Scientist: The target is the thiol:disulfide interchange protein DsbA/DsbL from Burkholderia ubonensis.

Target sequence: MKKALHALLLSLTFATPLAHATPSVPVAGKDYDVVKAPTQPNEPDGKVEVTEFFWYGCPHCAEFEPVLEAWAKKEGKKIDLKRVPVPMSNAILPHSRMYYALSGLGASERLMPALFNAIAGHGVPLLTPENQAAFLEKYGIDKKTYLQAYQSMRVEADASRATKLVHDYGIDGVPTVIVNGRYETGPAYTGSFDGSVAVLDYLVDHVAQH

Starting minibinder: MRRVREFLRAKRERARERRRRLEEERRRSGGGRRGRARREFDLNFSFPFEDMKELAEAMVADAAERAAQ

Folding the sequences together gives this model.
């Protein structure tokens, strides 16, 4: 009788709790969704493709950028971080073309902070390739080289593919992150930037191993 | 930047109202997953494309006004 009562108390002690220090497991349909039309990432090295959908004029994208970049540095070789500049209307299509022109010149990532600060932070429109070239020259981008990249068929094709990806994944806001061409998440799901990073950790480690 | 600032203020107020409404619905239904038609954006952290299109139009209009001066 004493041993049975002691064992029962120990059972209640074990039944309490051991979620301490363990983050909540993300919930499908709440913290992330499965997209309707998953893609097959081209990752021959076994990296997890992580794609951010963004716009340079988006204040929340600007605030998310350093958080996402710090996370991506921490993940290192585990992930392949990609970005898709969303052409939400024809009037801002020049921003998407600017991203792809810079990407072809190997400069898109290093210019992210400067362009968010100018466009989202200070309202500098940068809506013509000439204004873009003048701005970018301050960051070591040759004007003629930039204008040629901006007007290229490759940049036009890339901008058109961005529109198709937005449609096919069902992206309806920014910033949005697609993991492994399959899972949609982001700050809209989680209600915080740090919450989004936690969901990204989960998706990279657990779901993408399939 | 006047149109952009006015837009951001108005959208922040609409986001607070929408969030309150969603929280009431979640309490009544005991929580639930969000479908595409019922998805609510937390406007402190992201905007749906309709709101971002309006912001883009405000930015273009403000830029055009500055260029005319």
């Amino acid at each position: 009788m004493k041993k049975a009562l002691h064992a029962l108390l120990l059972s209640l002690t074990f039944a309490t709790p051991l979620a301490h220090a363990t983050p909540s497991v993300p919930v499908a349909g709440k913290d992330y969704d499965v997209v309707k039309a998953p893609t097959q990432p081209n990752e021959p090295d076994g990296k997890v493709e992580v794609t951010e959908f963004f716009w340079y004029g988006c204040p929340h994208c600007a605030e998310f950028e350093p958080v996402l970049e710090a996370w991506a540095k921490k993940e290192g070789k585990k992930i392949d971080l990609k970005r898709v500049p969303v052409p939400m209307s024809n009037a801002i299509l020049p921003h998407s073309r600017m991203y792809y022109a810079l990407s072809g010149l190997g400069a898109s990532e290093r210019l992210m902070p400067a362009l968010f600060n100018a466009i989202a932070g200070h309202g500098v429109p940068l809506l013509t390739p000439e204004n873009q070239a003048a701005f970018l020259e301050k960051y070591g981008i040759d004007k003629k080289t930039y204008l040629q990249a901006y007007q290229s068929m490759r940049v036009e094709a890339d901008a058109s593919r961005a529109t198709k990806l937005v449609h096919d994944y069902g992206i309806d806001g920014v910033p949005t992150v697609i993991v492994n061409g399959r899972y949609e998440t982001g700050p809209a799901y989680t209600g915080s930037f740090d919450g989004s990073v936690a969901v990204l950790d989960y998706l990279v480690d657990h779901v993408a191993q399939h | 930047m006047r149109r952009v600032r006015e837009f951001l203020r108005a959208k922040r107020e609409r986001a607070r109202e929408r969030r309150r409404r969603l929280e009431e619905e979640r309490r009544r239904s005991g929580g639930g997953r969000r479908g595409r038609a019922r998805r609510e954006f937390d406007l402190n952290f992201s905007f749906p494309f309709e709101d971002m299109k309006e912001l883009a139009e405000a930015m273009v209009a403000d830029a055009a006004e500055r260029a005319a001066q």

All structures and outcomes here are model predictions, untested by experiment.

In the binder's second helix, Met52 rests against the target's Trp55 and Met88. What does M52Y do?

Colleague: Predicted binding is essentially unchanged, so the starting design remains the template. Tyrosine keeps those contacts, reaches the target's Cys58, Pro59 and Val174, and hydrogen-bonds to His60. There seems to be room for a ring, but no net benefit.

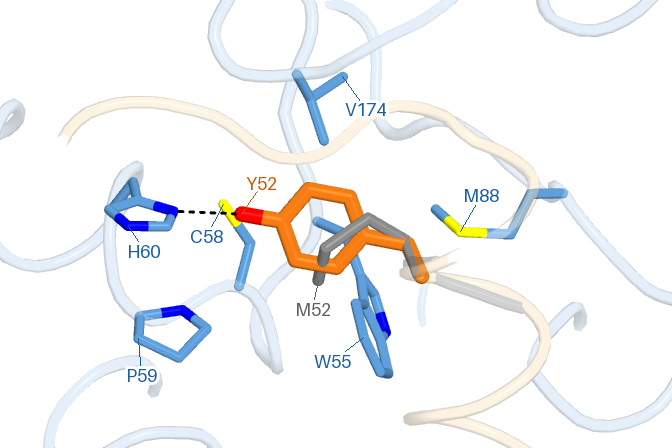
M52Y beside Trp55, His60 and Met88, with the old side chain gray, the new one orange and target residues blue. Throughout, dashed lines are the polar contacts of just the one model drawn; the text goes by what most predictions agree on, which may be fewer bonds.

Scientist: The binder's loop residue Phe47 leans on the target's His60 and pairs backbones with Val174. What about F47M?

Colleague: It is predicted to boost binding and becomes the template. Methionine keeps the backbone hydrogen bond and lies against the target's Trp55, while binder Lys11 gains a hydrogen bond to His60. A flexible chain may fit here more easily than a rigid ring.

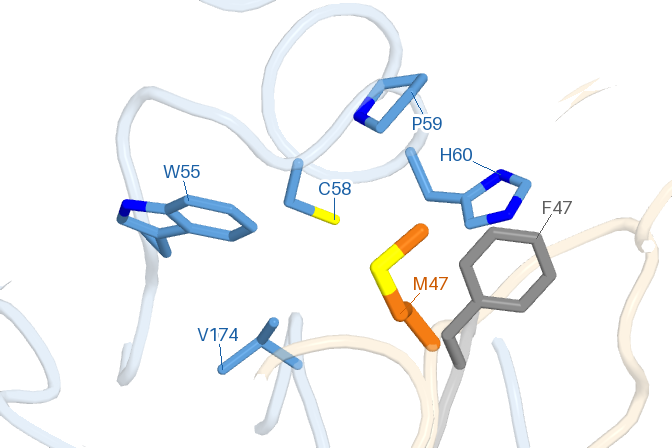
F47M near the target's Trp55, His60 and Val174.

Scientist: Take M1F, A37K and M47W together. Met1 touches the target's Gly123, Ala37 has no stable contact, and Met47 sits as you describe.

Colleague: This mutant is predicted to diminish binding sharply, with no reliable bound arrangement, and is dropped. Tryptophan might crowd position 47, but none of the mutations can be blamed individually.

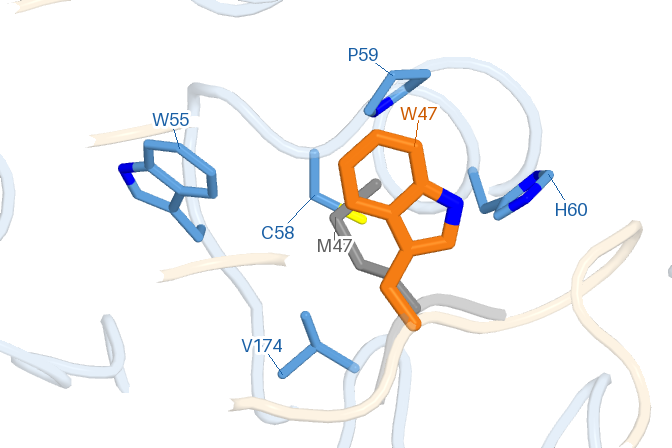
M47W with the target's Trp55, Cys58, His60 and Val174.

Scientist: Phe45, in the binder's loop, covers the target's Pro187, Gly191, Ser192 and Phe193. How does F45L fare?

Colleague: Modelled binding holds steady, and the template stays. Leucine covers the same residues, suggesting that this patch takes a nonpolar side chain without needing an aromatic one.

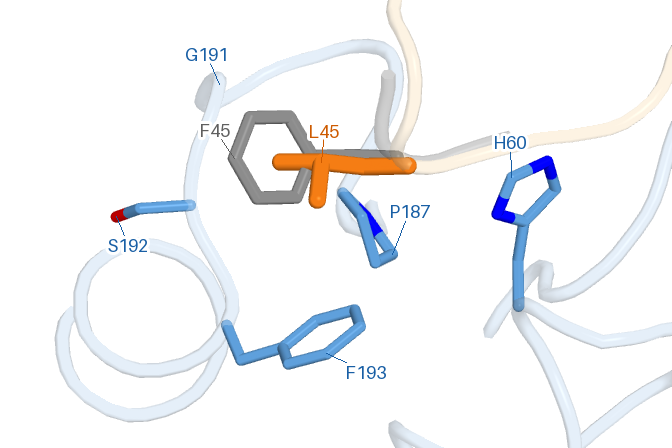
F45L beside the target's Pro187, Gly191, Ser192 and Phe193.

Scientist: Binder Met52 now contacts the target's Trp55, Val86 and Met88. What happens with M52S?

Colleague: It is predicted to diminish binding severely, leaving no trustworthy placement, so it is discarded. Since methionine and tyrosine both serve, serine is probably too small and polar to cover these hydrophobic residues.

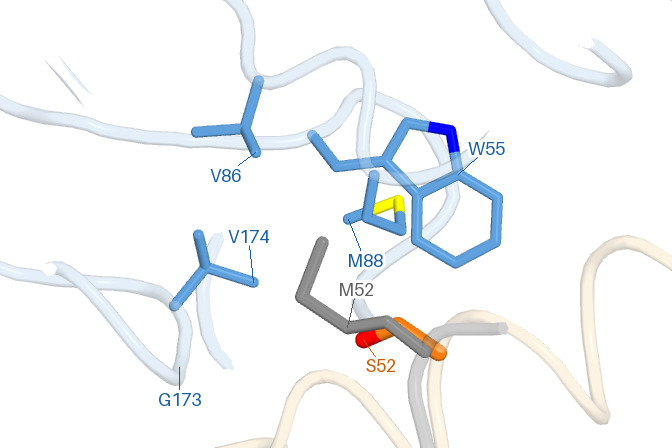
M52S with the target's Trp55, Val86 and Met88.

Scientist: The binder's loop residue Arg38 forms a salt bridge with the target's Asp172. And R38F?

Colleague: Predicted binding hardly moves, and the template stands. Phenylalanine loses the bridge and finds no lasting contact. The charge pair apparently adds little, perhaps because water competes for it.

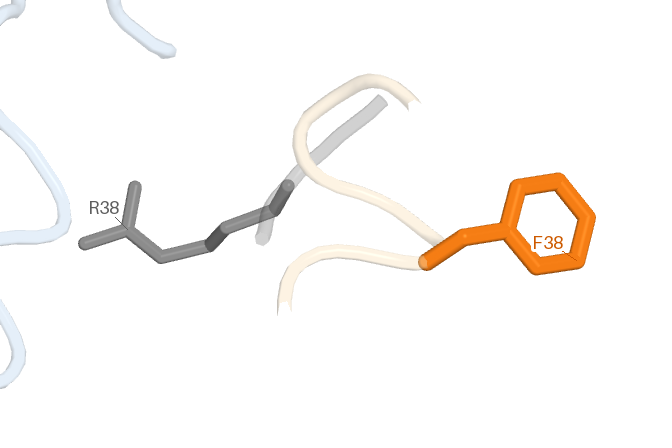
R38F, with the old binder overlaid on the new pose and no target residue close enough to draw.

Scientist: What if R38I replaces that same bridging arginine?

Colleague: The prediction again comes out level, so Arg38 stays. Isoleucine makes no consistent contact, and binder Met52 loses touch with the target's Met88. Neither hydrophobic replacement finds a surface to use.

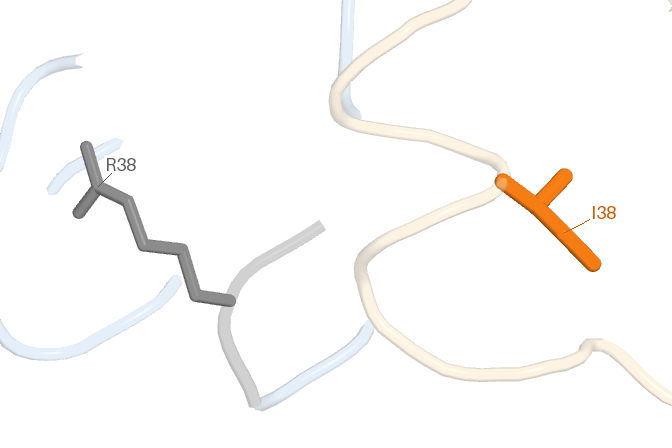
R38I, with the old binder overlaid on the new pose and no target residue within drawing range.

Scientist: Nearby Glu40 has no regular partner on the target. What does E40I do?

Colleague: It leaves expected binding about the same and isn't kept. Isoleucine only grazes the target's Ala188. Binder Arg39 gains salt bridges to Asp172 and Glu184 and a hydrogen bond to Tyr189, while binder Met59 leaves Pro125. These shifts bring no net advantage.

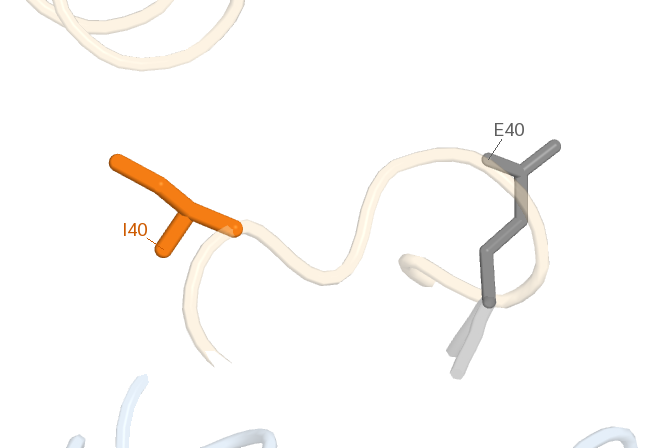
E40I, with the old binder superimposed on the new pose and no target residue near enough to show.

Scientist: Ala56, in the binder's second helix, touches the target's Trp55. How about A56N?

Colleague: That mutation is predicted to boost binding, giving a new template. Asparagine contacts both Trp55 and Ile92, possibly filling space alanine leaves open. Elsewhere, binder Leu8 meets the target's Pro59, Arg39 bridges to Asp33, and Asp42 pairs backbones with Ala188. Some contacts from binder Leu43, Ser46 and Met59 disappear, so the benefit may involve a wider resettling.

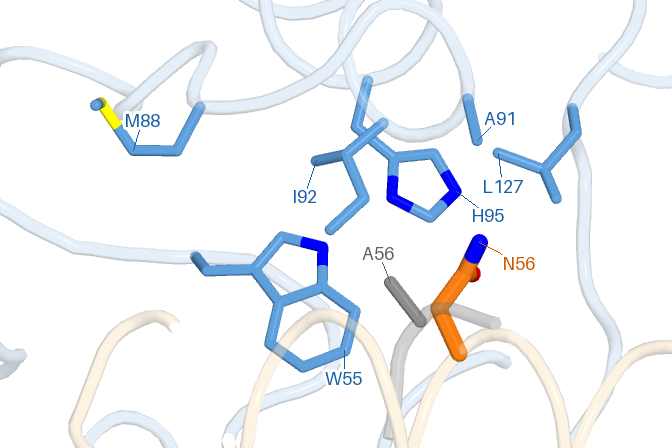
A56N among the target's Trp55, Met88, Ile92 and His95.

Scientist: Further along that helix, Met59 lies against the target's Ile119, Gly123 and Pro125. What about M59I?

Colleague: Computed binding is little altered, and the template keeps methionine. The shorter isoleucine retains Gly123 and Pro125 but misses Ile119, so that contact looks dispensable.

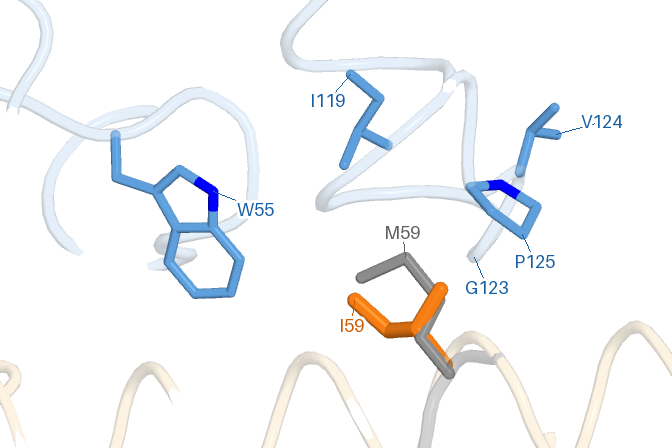
M59I near the target's Ile119, Gly123 and Pro125.

Scientist: Consider L43V, M47I and F49M together. Leu43 brushes the target's His60. Met47 now contacts Cys58 and His60 and bonds to Val174's backbone. Phe49 nestles among Val86, Met88, Val166, Ile171, Asp172 and Gly173, pairing backbones with Asp172.

Colleague: The combination is predicted to diminish binding and is set aside. Val43 makes a backbone hydrogen bond to His60, and Ile47 adds the target's Pro59, but Met49 loses Val166 and Gly173. Binder Arg66 gains a bond to His122's backbone, while Leu8, Lys11 and Phe41 each lose a contact. Poorer filling at 49 is plausible, though this mutant can't isolate it.

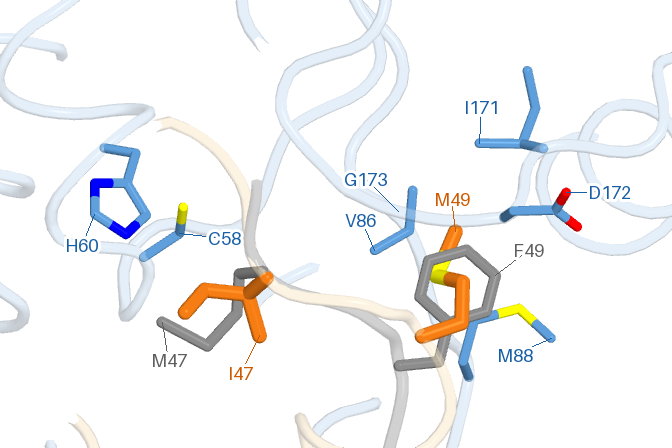
F49M and M47I with the target's Cys58, His60, Val86, Met88 and Ile171.

Scientist: Arg66, near the end of the binder's second helix, hydrogen-bonds to the backbone of the target's Gly123. And R66Q?

Colleague: No real change in binding is predicted, so the template holds. Glutamine makes no persistent contact, which suggests that this peripheral bond matters little.

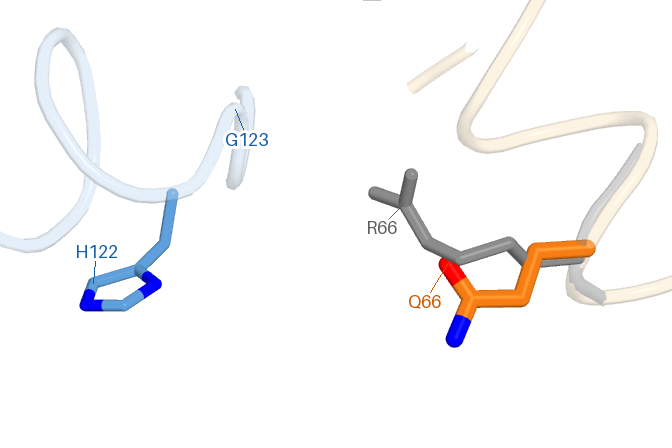
R66Q near the target's His122 and Gly123.

Scientist: What does F49E do, where the binder's phenylalanine sits among the target's Val86, Met88, Val166 and Ile171?

Colleague: It is predicted to diminish binding drastically, with no dependable pose, and Phe49 stays. Burying a negative charge in a hydrophobic pocket, beside the target's acidic Asp172, is likely very costly.

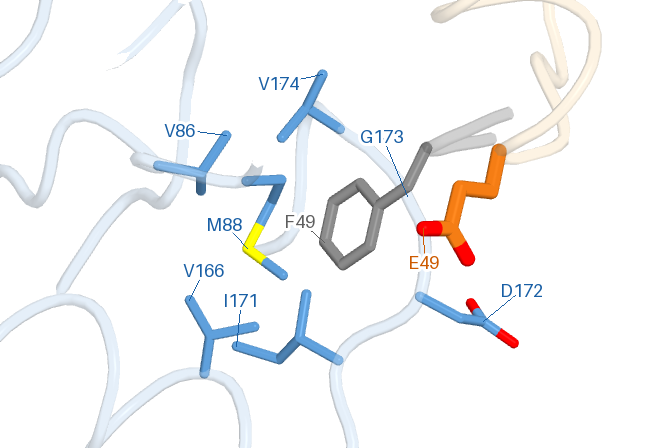
F49E laid onto the earlier design's pose, with the target's Val86, Met88, Val166, Ile171 and Asp172.

Scientist: And F49M alone, replacing the ring in that pocket?

Colleague: This too is predicted to diminish binding, though less drastically, and isn't adopted. Methionine keeps the backbone bond and most neighbors but misses the target's Val166. Binder Met47 shifts from His60 to Trp55, and Arg39 and Phe41 lose contacts. The pocket seems to prefer a broad ring, and F49M could account for the decline alongside L43V and M47I.

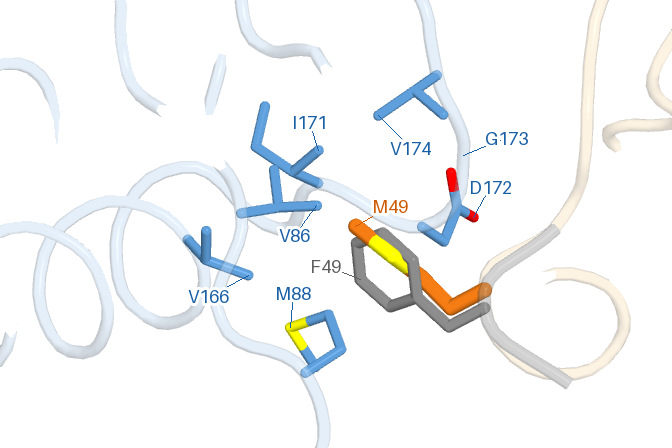
F49M among the target's Val86, Met88, Val166 and Ile171.

Scientist: What about F41L, N44E and M59I together? In the binder's loop, Phe41 rests on the target's Ala188 and Tyr189, and Asn44 makes a backbone hydrogen bond to His60. Met59 touches Ile119, Gly123 and Pro125.

Colleague: Together they are predicted to boost binding, and this becomes the template. Leu41 keeps both partners, Glu44 only skims His60, and Ile59 gives up Ile119. Binder Arg36 now pairs backbones with the target's Gly29, and Arg38 bonds to Gly170's backbone and bridges to Glu184, while Arg39 loses Asp33. M59I alone is neutral, so the loop may be settling better, but no single mutation earns the credit.

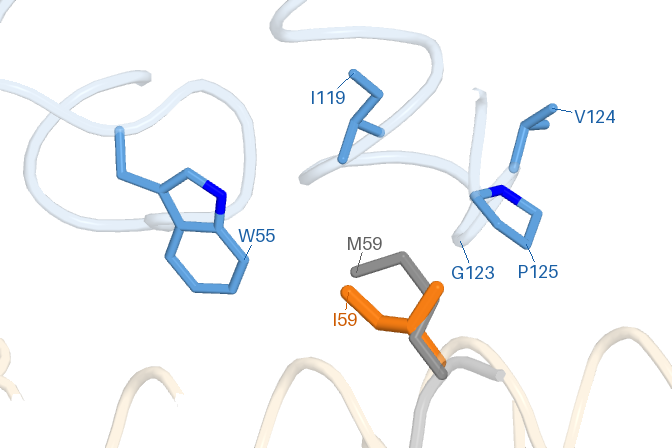
M59I with the target's Trp55, Ile119, Gly123 and Pro125.

Scientist: Which design is best overall?

Colleague: That one, carrying F41L, N44E, F47M, A56N and M59I. It is predicted to bind far better than the start, with a confidently modelled interface.

Final sequence: MRRVREFLRAKRERARERRRRLEEERRRSGGGRRGRARRELDLEFSMPFEDMKELNEAIVADAAERAAQ

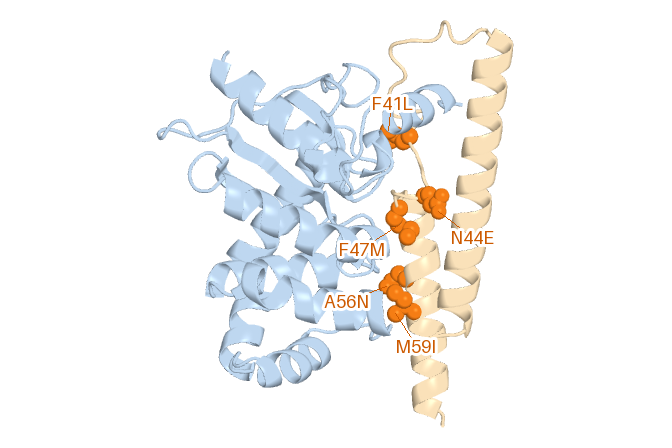
The final complex, with the target pale blue, the binder pale orange and side chains that differ from the start as orange spheres.

Scientist: So what does this target want from a binder?

Colleague: The predictions favor phenylalanine at binder position 49, filling the pocket of Val86, Met88, Val166 and Ile171, and a large, mostly nonpolar residue at 52 against Trp55 and Met88. They prefer methionine to phenylalanine at 47 and asparagine to alanine at 56. Positions 47 and 49 also make backbone hydrogen bonds to the target's Val174 and Asp172.

Phenylalanine or leucine suits 45, and methionine or isoleucine suits 59. Leu41 and Glu44 are supported only in combination with Ile59, while 38, 40 and 66 tolerate the substitutions tried. The changes to avoid are a negative charge or loss of the ring at 49, and a small polar residue at 52.